# Reading the interface of a minibinder against a DUF5678 protein

The target was a DUF5678 domain-containing protein from Sphingomonadales, and the starting design was an 89-residue minibinder.

Target sequence: MDQLQAEVDRNYDWFQRNLKTFLVDHDGDYAVLRGEAVQGFYQSPGEALRTALAQFPDRIFSIQQVVDEPLDLGFLSLAVD

Starting binder sequence: SSKAERILKAIEDLLPEGDIQVGVNLSKEDFEELKRLFRARNTDYTLIARYAESPEEMAELRRQGFPVPDKARPNQGFFRIRKKPPASQ

The two are predicted to dock like this:
């Protein structure tokens, strides 16, 4: 199993189960997810990605927007191929 | 501002970091508009775009290496974006 895909799967499921909590103070923010935990909330997707790339050089993380929709913007930082 | 335009701005904010893959829940109409707008405004990038309307199509894109969460629901657009090489000297 692809390590990144497994991380995306567990983070997505965990994030969705906790989404209502995040909406209270972070509606519209971008959450950097690693290990079924929020590593930080950011107001722009670029800031989230830049910070995550600096913090996690192995690129094993995902980013989700905090919105009350099924998946408004799912994001993975990875090289194509 | 349409959903396609909002999502386009978010994707464009990501582009300076290089090659990315993005998954988005949206209608087929918004997906087609997003593709058109991206290609018109971001000629320095290549875009591979796929849309999935069923669980079966979602599973197929996942097998092809798109970043599909295993519990994500269909009506998803998936984008692979790569910066084109600099023009030859």
């Amino acid at each position: 199993m692809d390590q990144l895909q497994a991380e995306v799967d567990r983070n997505y499921d965990w994030f969705q189960r906790n989404l209502k909590t995040f909406l209270v103070d972070h509606d519209g923010d971008y959450a950097v997810l690693r290990g079924e935990a929020v590593q930080g909330f950011y107001q722009s997707p670029g800031e989230a990605l830049r910070t995550a790339l600096a913090q996690f050089p192995d690129r094993i993380f995902s980013i989700q927007q905090v919105v009350d929709e099924p998946l408004d913007l799912g994001f993975l930082s990875l090289a194509v191929d | 501002s349409s959903k396609a335009e909002r999502i386009l701005k978010a994707i464009e904010d990501l582009l300076p970091e290089g090659d990315i893959q993005v998954g988005v829940n949206l209608s087929k109409e918004d997906f087609e508009e997003l593709k058109r707008l991206f290609r018109a405004r971001n000629t320095d990038y290549t875009l591979i775009a796929r849309y999935a309307e069923s669980p079966e199509e979602m599973a197929e894109l996942r097998r092809q290496g798109f970043p599909v969460p295993d519990k994500a629901r269909p009506n998803q657009g998936f984008f692979r974006i790569r910066k084109k090489p600099p023009a030859s000297q």

The binder's first helix lay against target P45, G46, L49 and R50, while its first strand paired with the target backbone at G74. Its third helix and the following loop met the target helix bearing Q5, V8, D9, Y12 and D13.

All structures and binding effects here are model predictions, not experimental findings. Each design was made from the best one so far, called the reference. Residues belong to the binder unless assigned to the target.

## Design 1

The mutations were D to N at position 13, R to H at 80 and I to L at 81. D13, in the first helix, touched target P45 and hydrogen-bonded to the G46 backbone. In the third strand, R80 rested on target V80, which I81 grazed.

The variant was dropped, as it was predicted to bind worse. N13 kept the old contacts, but H80 only brushed target A79 and L81 made no lasting contact. Weaker packing here may have outweighed new contacts from D19 and Q76 to target A79 and F75, respectively.

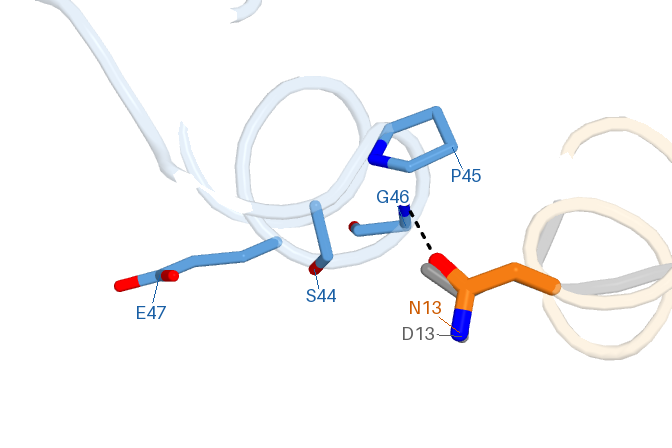
D to N at position 13 near target P45 and G46, with the old side chain gray, the new one orange and target residues blue. The close-ups each come from a single predicted structure, whose polar contacts are dashed; the text follows the consensus of the predictions, so the two can differ.

## Design 2

This design changed E to L at position 17, V to I at 22 and K to Q at 71. Helical E17 and loop residue K71 formed salt bridges with target R50 and D13, respectively. V22, in the first strand, lay on target L73 and F75.

Carrying these mutations, the binder was greatly impaired in predicted binding. L17 and Q71 still touched their partners, and I22 moved to target L76. Neutral side chains cannot form salt bridges, a likely source of the loss.

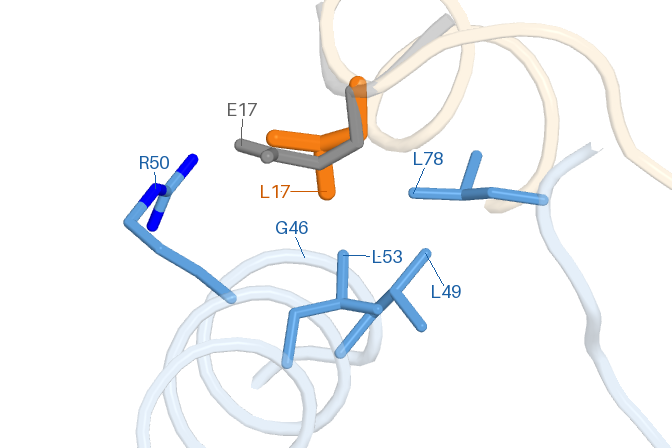
E to L at position 17, with target G46, L49 and R50.

## Design 3

The changes were I to T at position 7, E to S at 17, V to T at 24 and R to P at 62. I7 and V24 grazed target D72. E17 paired with target R50, and R62, in the third helix, with target D9.

The prediction was a large regression from the reference, with no reliable placement of the binder. Removing both charged partners and putting proline in a helix were plausible causes.

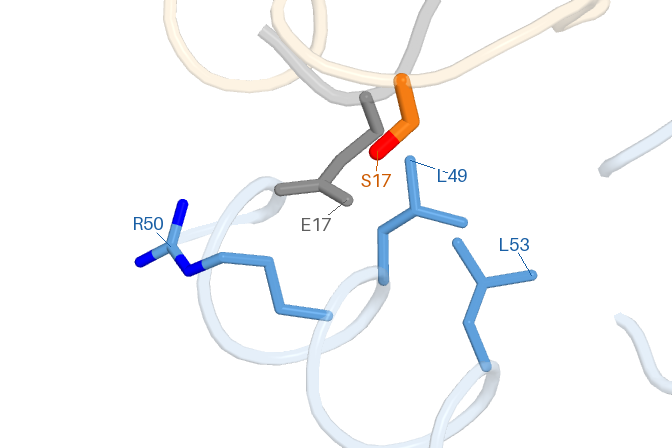
E to S at position 17, with target L49, R50 and L53.

## Design 4

The binder was altered by E to L at position 17, V to A at 22, V to P at 24 and A to E at 72. E17 paired with target R50, V22 and V24 lay near target L73, and loop residue A72 touched target Y12.

Its predicted grip was greatly loosened, and its position became uncertain. Besides the missing charge at 17, proline, which lacks a backbone NH, may have disturbed the first strand.

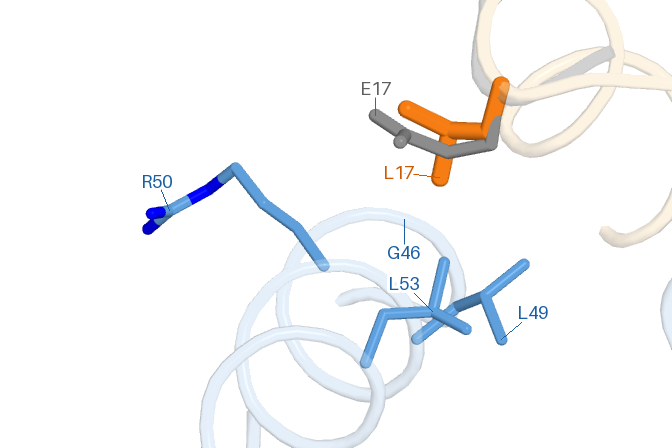
E to L at position 17, beside target L49 and R50.

## Design 5

The only mutation was V to N at position 68, a loop residue whose backbone hydrogen-bonded to target Q5.

This variant was predicted to bind far worse and was discarded. No dependable binding arrangement emerged. A backbone bond does not itself require valine, so the contacts did not explain the loss; perhaps the side chain had supported the loop's shape.

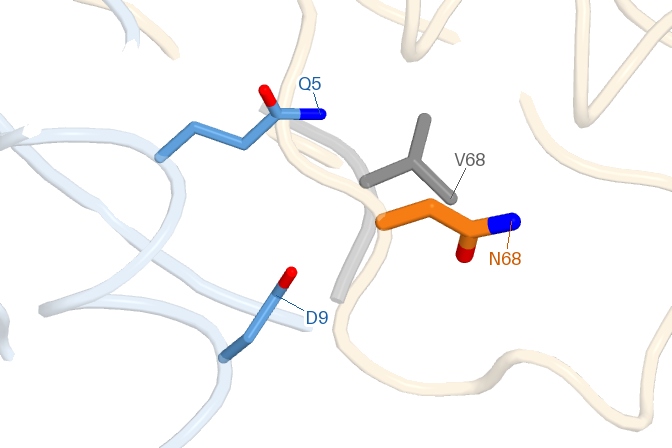
V to N at position 68, with target Q5 and D9.

## Design 6

This design changed V to R at position 24, N to Y at 25 and R to I at 80. V24 skimmed target D72 and L73, N25 touched target P70, and R80 lay on target V80.

With these mutations, predicted binding fell below the reference. R24 gained a salt bridge with target D72, and Y25 touched target P70 and D72. However, I80 only grazed target L78, and D70 stopped packing against target D9. The gains apparently did not cover the costs.

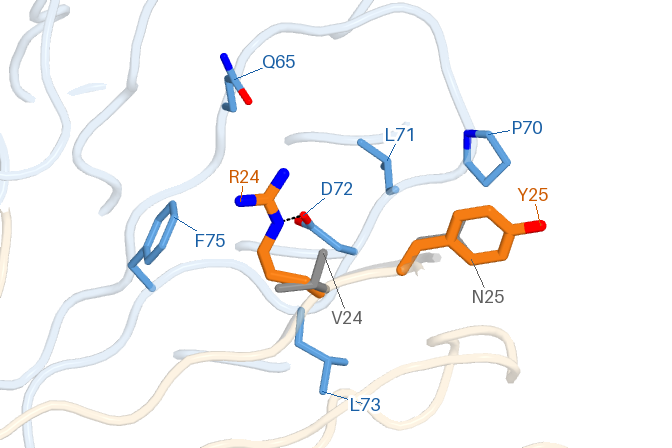
V to R at position 24 and N to Y at 25, with target P70, D72 and F75.

## Design 7

The mutations were D to P at position 70, K to Q at 71 and I to L at 81. The D70 backbone hydrogen-bonded to target D9, K71 paired with target D13, and I81 brushed target V80.

The result was a steep predicted regression, leaving the binder without a trustworthy placement. Proline may have disrupted the loop's backbone bonding, while glutamine removed a complementary charge.

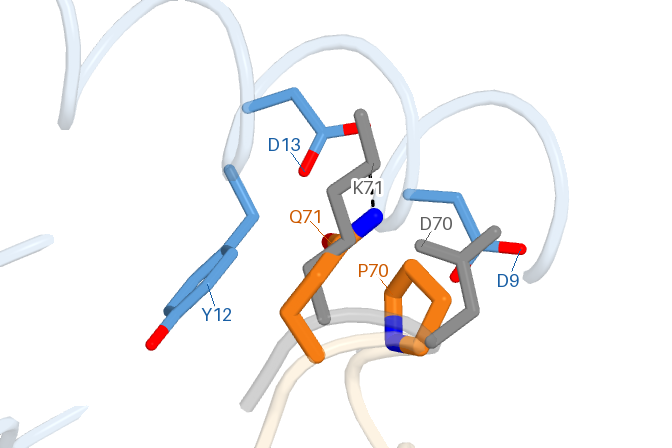
D to P at position 70 and K to Q at 71, with target D9, Y12 and D13.

## Design 8

The binder received R to Y at position 6, A to R at 10, L to F at 14 and D to E at 19. R6 paired with target D72. A10 grazed target P45, L14 lay against target P45 and L49, and loop residue D19 skimmed target L78 to V80.

Its modelled hold weakened sharply, and no convincing complex formed. A charge and a rigid ring may have fitted poorly against this nonpolar patch, and the salt bridge from position 6 was no longer possible.

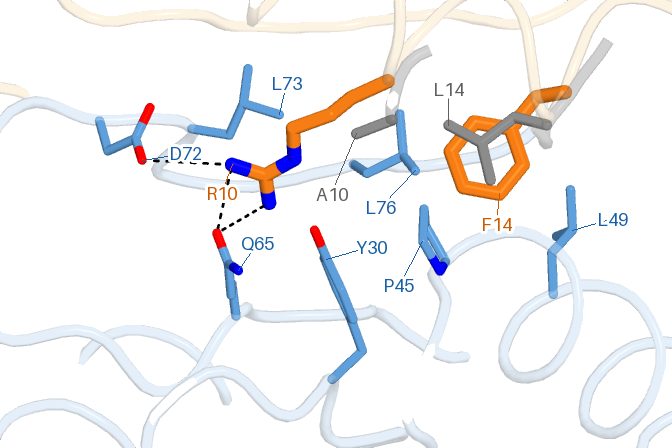
L to F at position 14 and A to R at 10, with target Y30, P45 and L49.

## Design 9

The single change was Q to D at position 21, in the first strand. Q21 lightly touched target L76, L78 and V80.

The variant brought neither gain nor loss in predicted binding, and the reference stood. D21 merely brushed target F75, L76 and S77, suggesting that neither polar side chain contributed much.

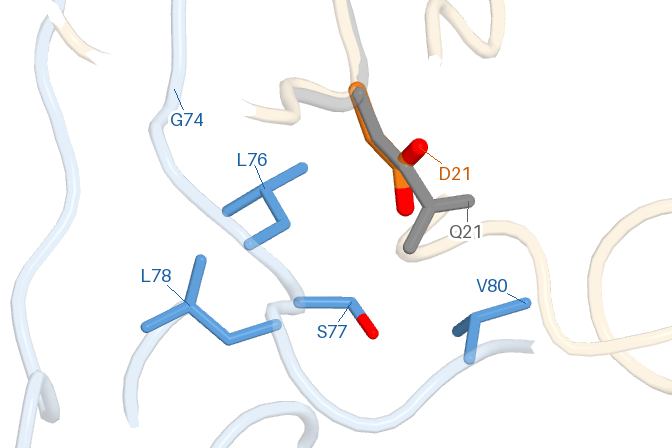
Q to D at position 21, with target L76, S77 and L78.

## Design 10

This design changed Q to R at position 76, in the third strand, where glutamine had no persistent target contact.

Carrying R76, the binder improved in predicted binding and became the reference. R76 only grazed target Y12, while N25 gained contact with target D72. These modest changes did not clearly explain the benefit, though added positive charge might have suited the acidic target.

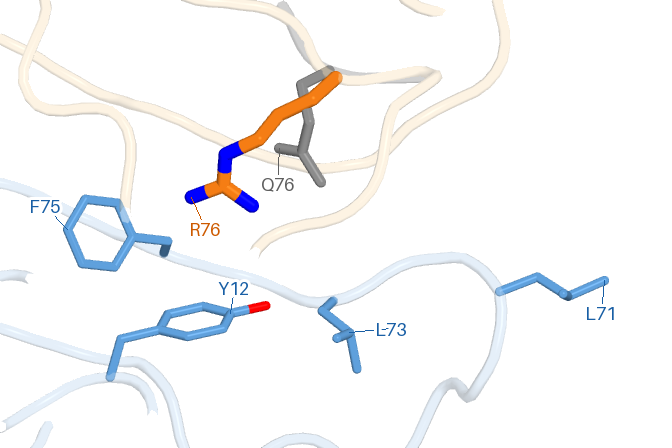
Q to R at position 76, with target Y12, L73 and F75.

## Design 11

The mutations were I to V at position 7, I to F at 20 and P to L at 67. I7 had no steady partner, strand residue I20 brushed target L49, and loop residue P67 skimmed target Q5 and V8.

The prediction was an improvement on the reference, and all three were carried forward. V7 settled on target L73, L67 on target L4 and Q5, and F20 grazed target L78, although N25 lost target D72. Better nonpolar packing probably helped, but no mutation could be credited alone.

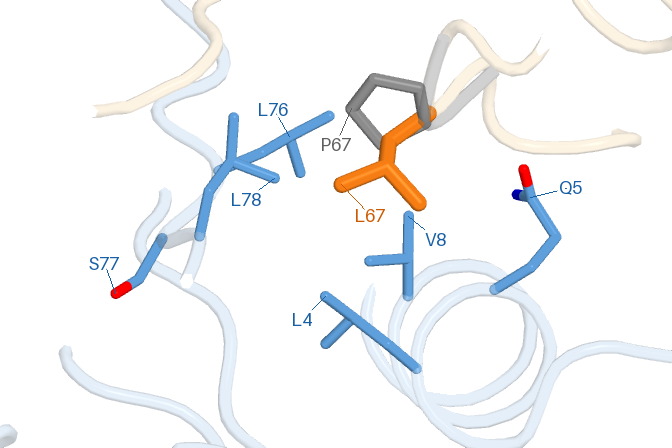
P to L at position 67, with target L4, Q5 and V8.

## Design 12

The binder was altered by N to S at position 25, where the first-strand asparagine rested on target P70.

Its predicted grip stayed about the same, so N25 was retained. S25 only skimmed target D72 and G74, implying that the contact with target P70 mattered little.

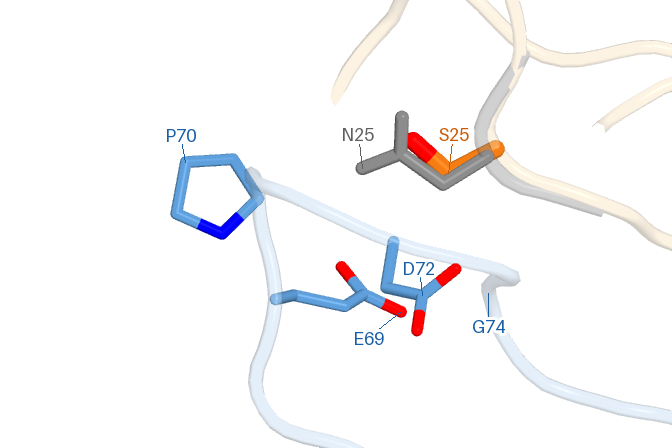
N to S at position 25, with target P70, D72 and G74.

## Design 13

The mutation was K to Y at position 3, early in the first helix, where lysine touched target L71.

The variant showed no real predicted gain or loss and was not adopted. Y3 brushed target L73, while V7 lost its packing there. These peripheral contacts seemed to carry little weight.

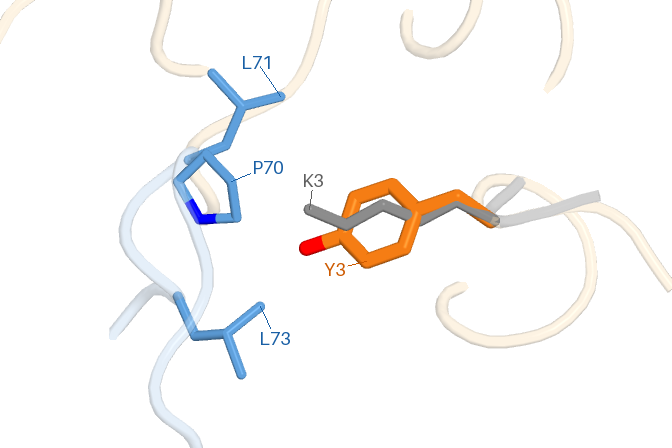
K to Y at position 3, with target L71 and L73.

## Design 14

This design changed L to I at position 14, E to K at 17, V to T at 68 and D to E at 70. L14 lay on target P45 and L49, and E17 paired with target R50. The V68 and D70 backbones bonded to target Q5 and D9, respectively.

With these mutations, predicted binding was severely impaired. The binder shifted: V7 left target L73 and V22 met it. The loop's backbone bonds survived and I14 also reached target F75, but K17 lost steady contact. Placing a positive charge opposite target R50 was the likeliest problem.

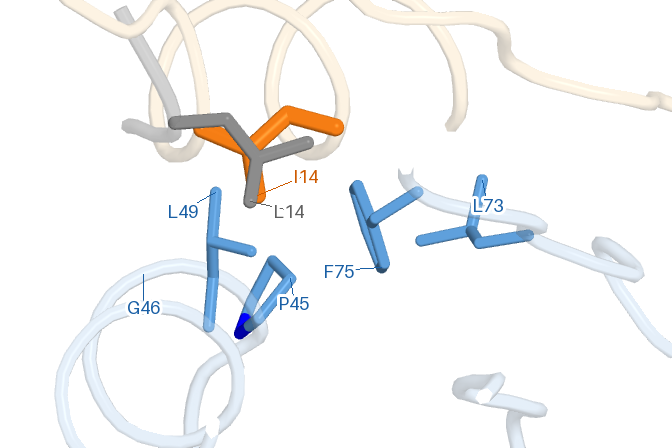
L to I at position 14, with target P45, L49 and F75.

## Design 15

The changes were K to R at position 3, A to L at 10, L to M at 14 and Q to V at 21. K3 touched target L71, A10 grazed target Y30, P45 and L73, and L14 lay on target P45 and L49. Q21 skimmed target S77 and L78.

This was a predicted improvement and became the reference. R3 had no lasting partner, but L10 rested on target P45, and M14 extended its contacts to target F75 and S77. V21 paired with the backbone of target L78 and touched target V80, while P69 reached target L76. Flexible nonpolar side chains and a strand-favoring valine probably improved the fit together.

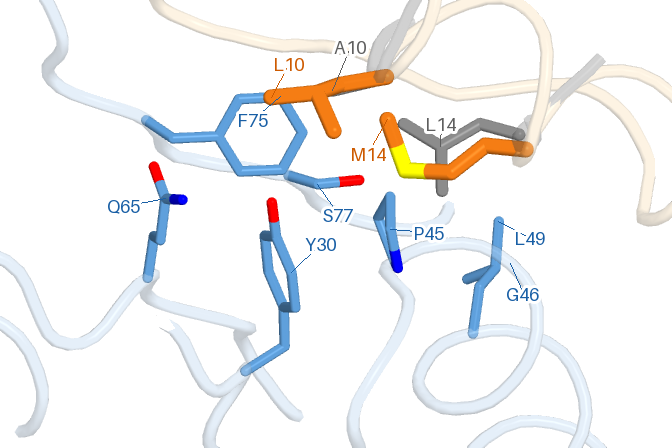
L to M at position 14 and A to L at 10, with target P45, L49, F75 and S77.

## Design 16

The binder received D to E at position 13, L to M at 67 and K to E at 71. D13 hydrogen-bonded to target S44 and the G46 backbone, L67 lay on target L4, Q5 and L78, and K71 paired with target D13.

Its predicted hold was greatly loosened. M67 still met target L4 and Q5, but the longer E13 lost its hydrogen bonds and E71 its salt bridge. These losses probably outweighed a new contact between L10 and target F75.

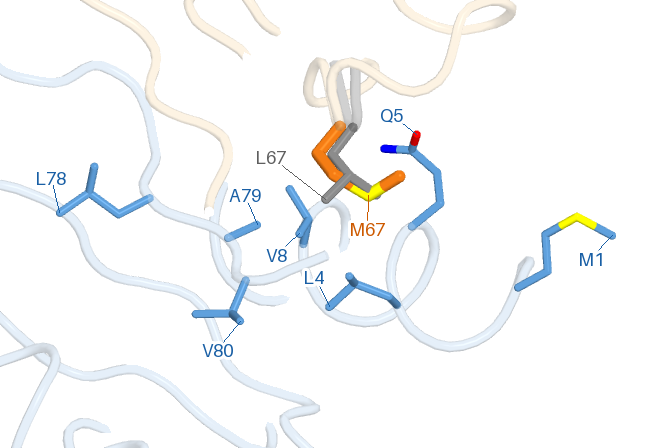
L to M at position 67, with target L4, Q5 and A79.

## Design 17

The mutations were V to L at position 7, L to F at 10, F to L at 20 and D to P at 70. V7 touched target L73, L10 touched target P45, and F20 skimmed target L49 and S77 to V80. The D70 backbone bonded to target D9.

The variant was dropped, being predicted to bind far worse, with no reliable placement. Proline at 70 was again a suspect, though bulkier helix residues may also have crowded the interface.

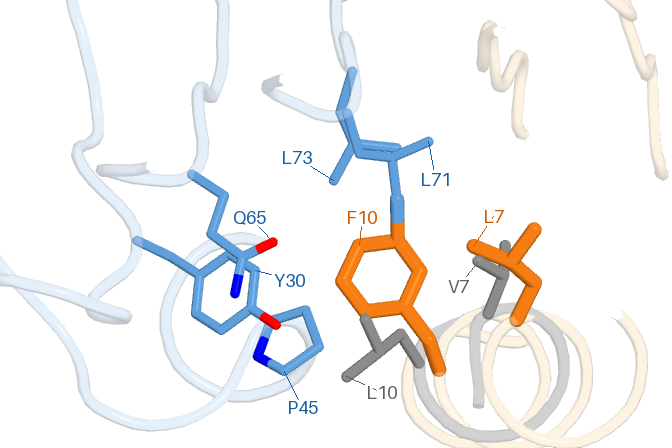
V to L at position 7 and L to F at 10, with target Y30, P45 and L73.

## What the target wants from a binder

Design 15 was the best overall, with a confidently modelled interface and far better predicted binding than the start. It carried R3, V7, L10, M14, F20, V21, L67 and R76.

Final binder sequence: SSRAERVLKLIEDMLPEGDFVVGVNLSKEDFEELKRLFRARNTDYTLIARYAESPEEMAELRRQGFLVPDKARPNRGFFRIRKKPPASQ

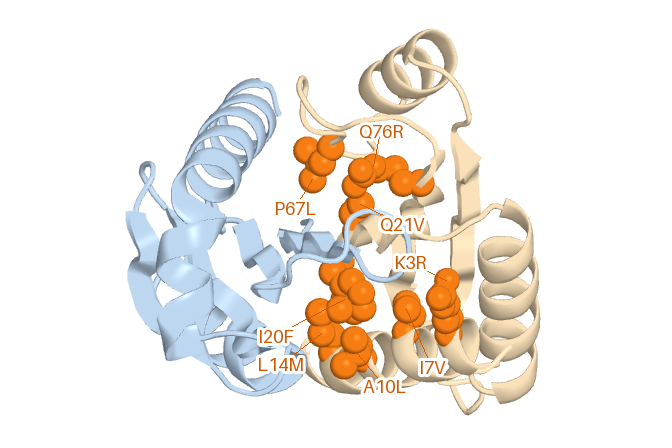
The final complex, with the target pale blue, the binder pale orange and side chains differing from the start as orange spheres.

The predictions favored nonpolar, nonaromatic side chains on the first helix: V7 against target L73, L10 against target P45, and M14 against target P45, L49 and F75. Beside these, they favored a short acidic D13 bonding to target S44 and G46, and an acidic E17 opposite target R50. The first strand paired through V21, G23 and N25 with target L78, L76 and G74, respectively.

On the other side, the favored arrangement placed positive R62 and K71 opposite target D9 and D13, with L67, P69 and A72 covering target L4, V8 and Y12. V68 and D70 supplied backbone hydrogen bonds. Arginine was preferred to glutamine at 76, while positions 3 and 25 tolerated some change.

The predictions argued against asparagine at 68, removing or reversing the charges at 17 and 71, proline at 24, 62 or 70, and aromatic rings at 10 or 14. Only the first of these was tested alone, so the others remain inferences from combined mutations.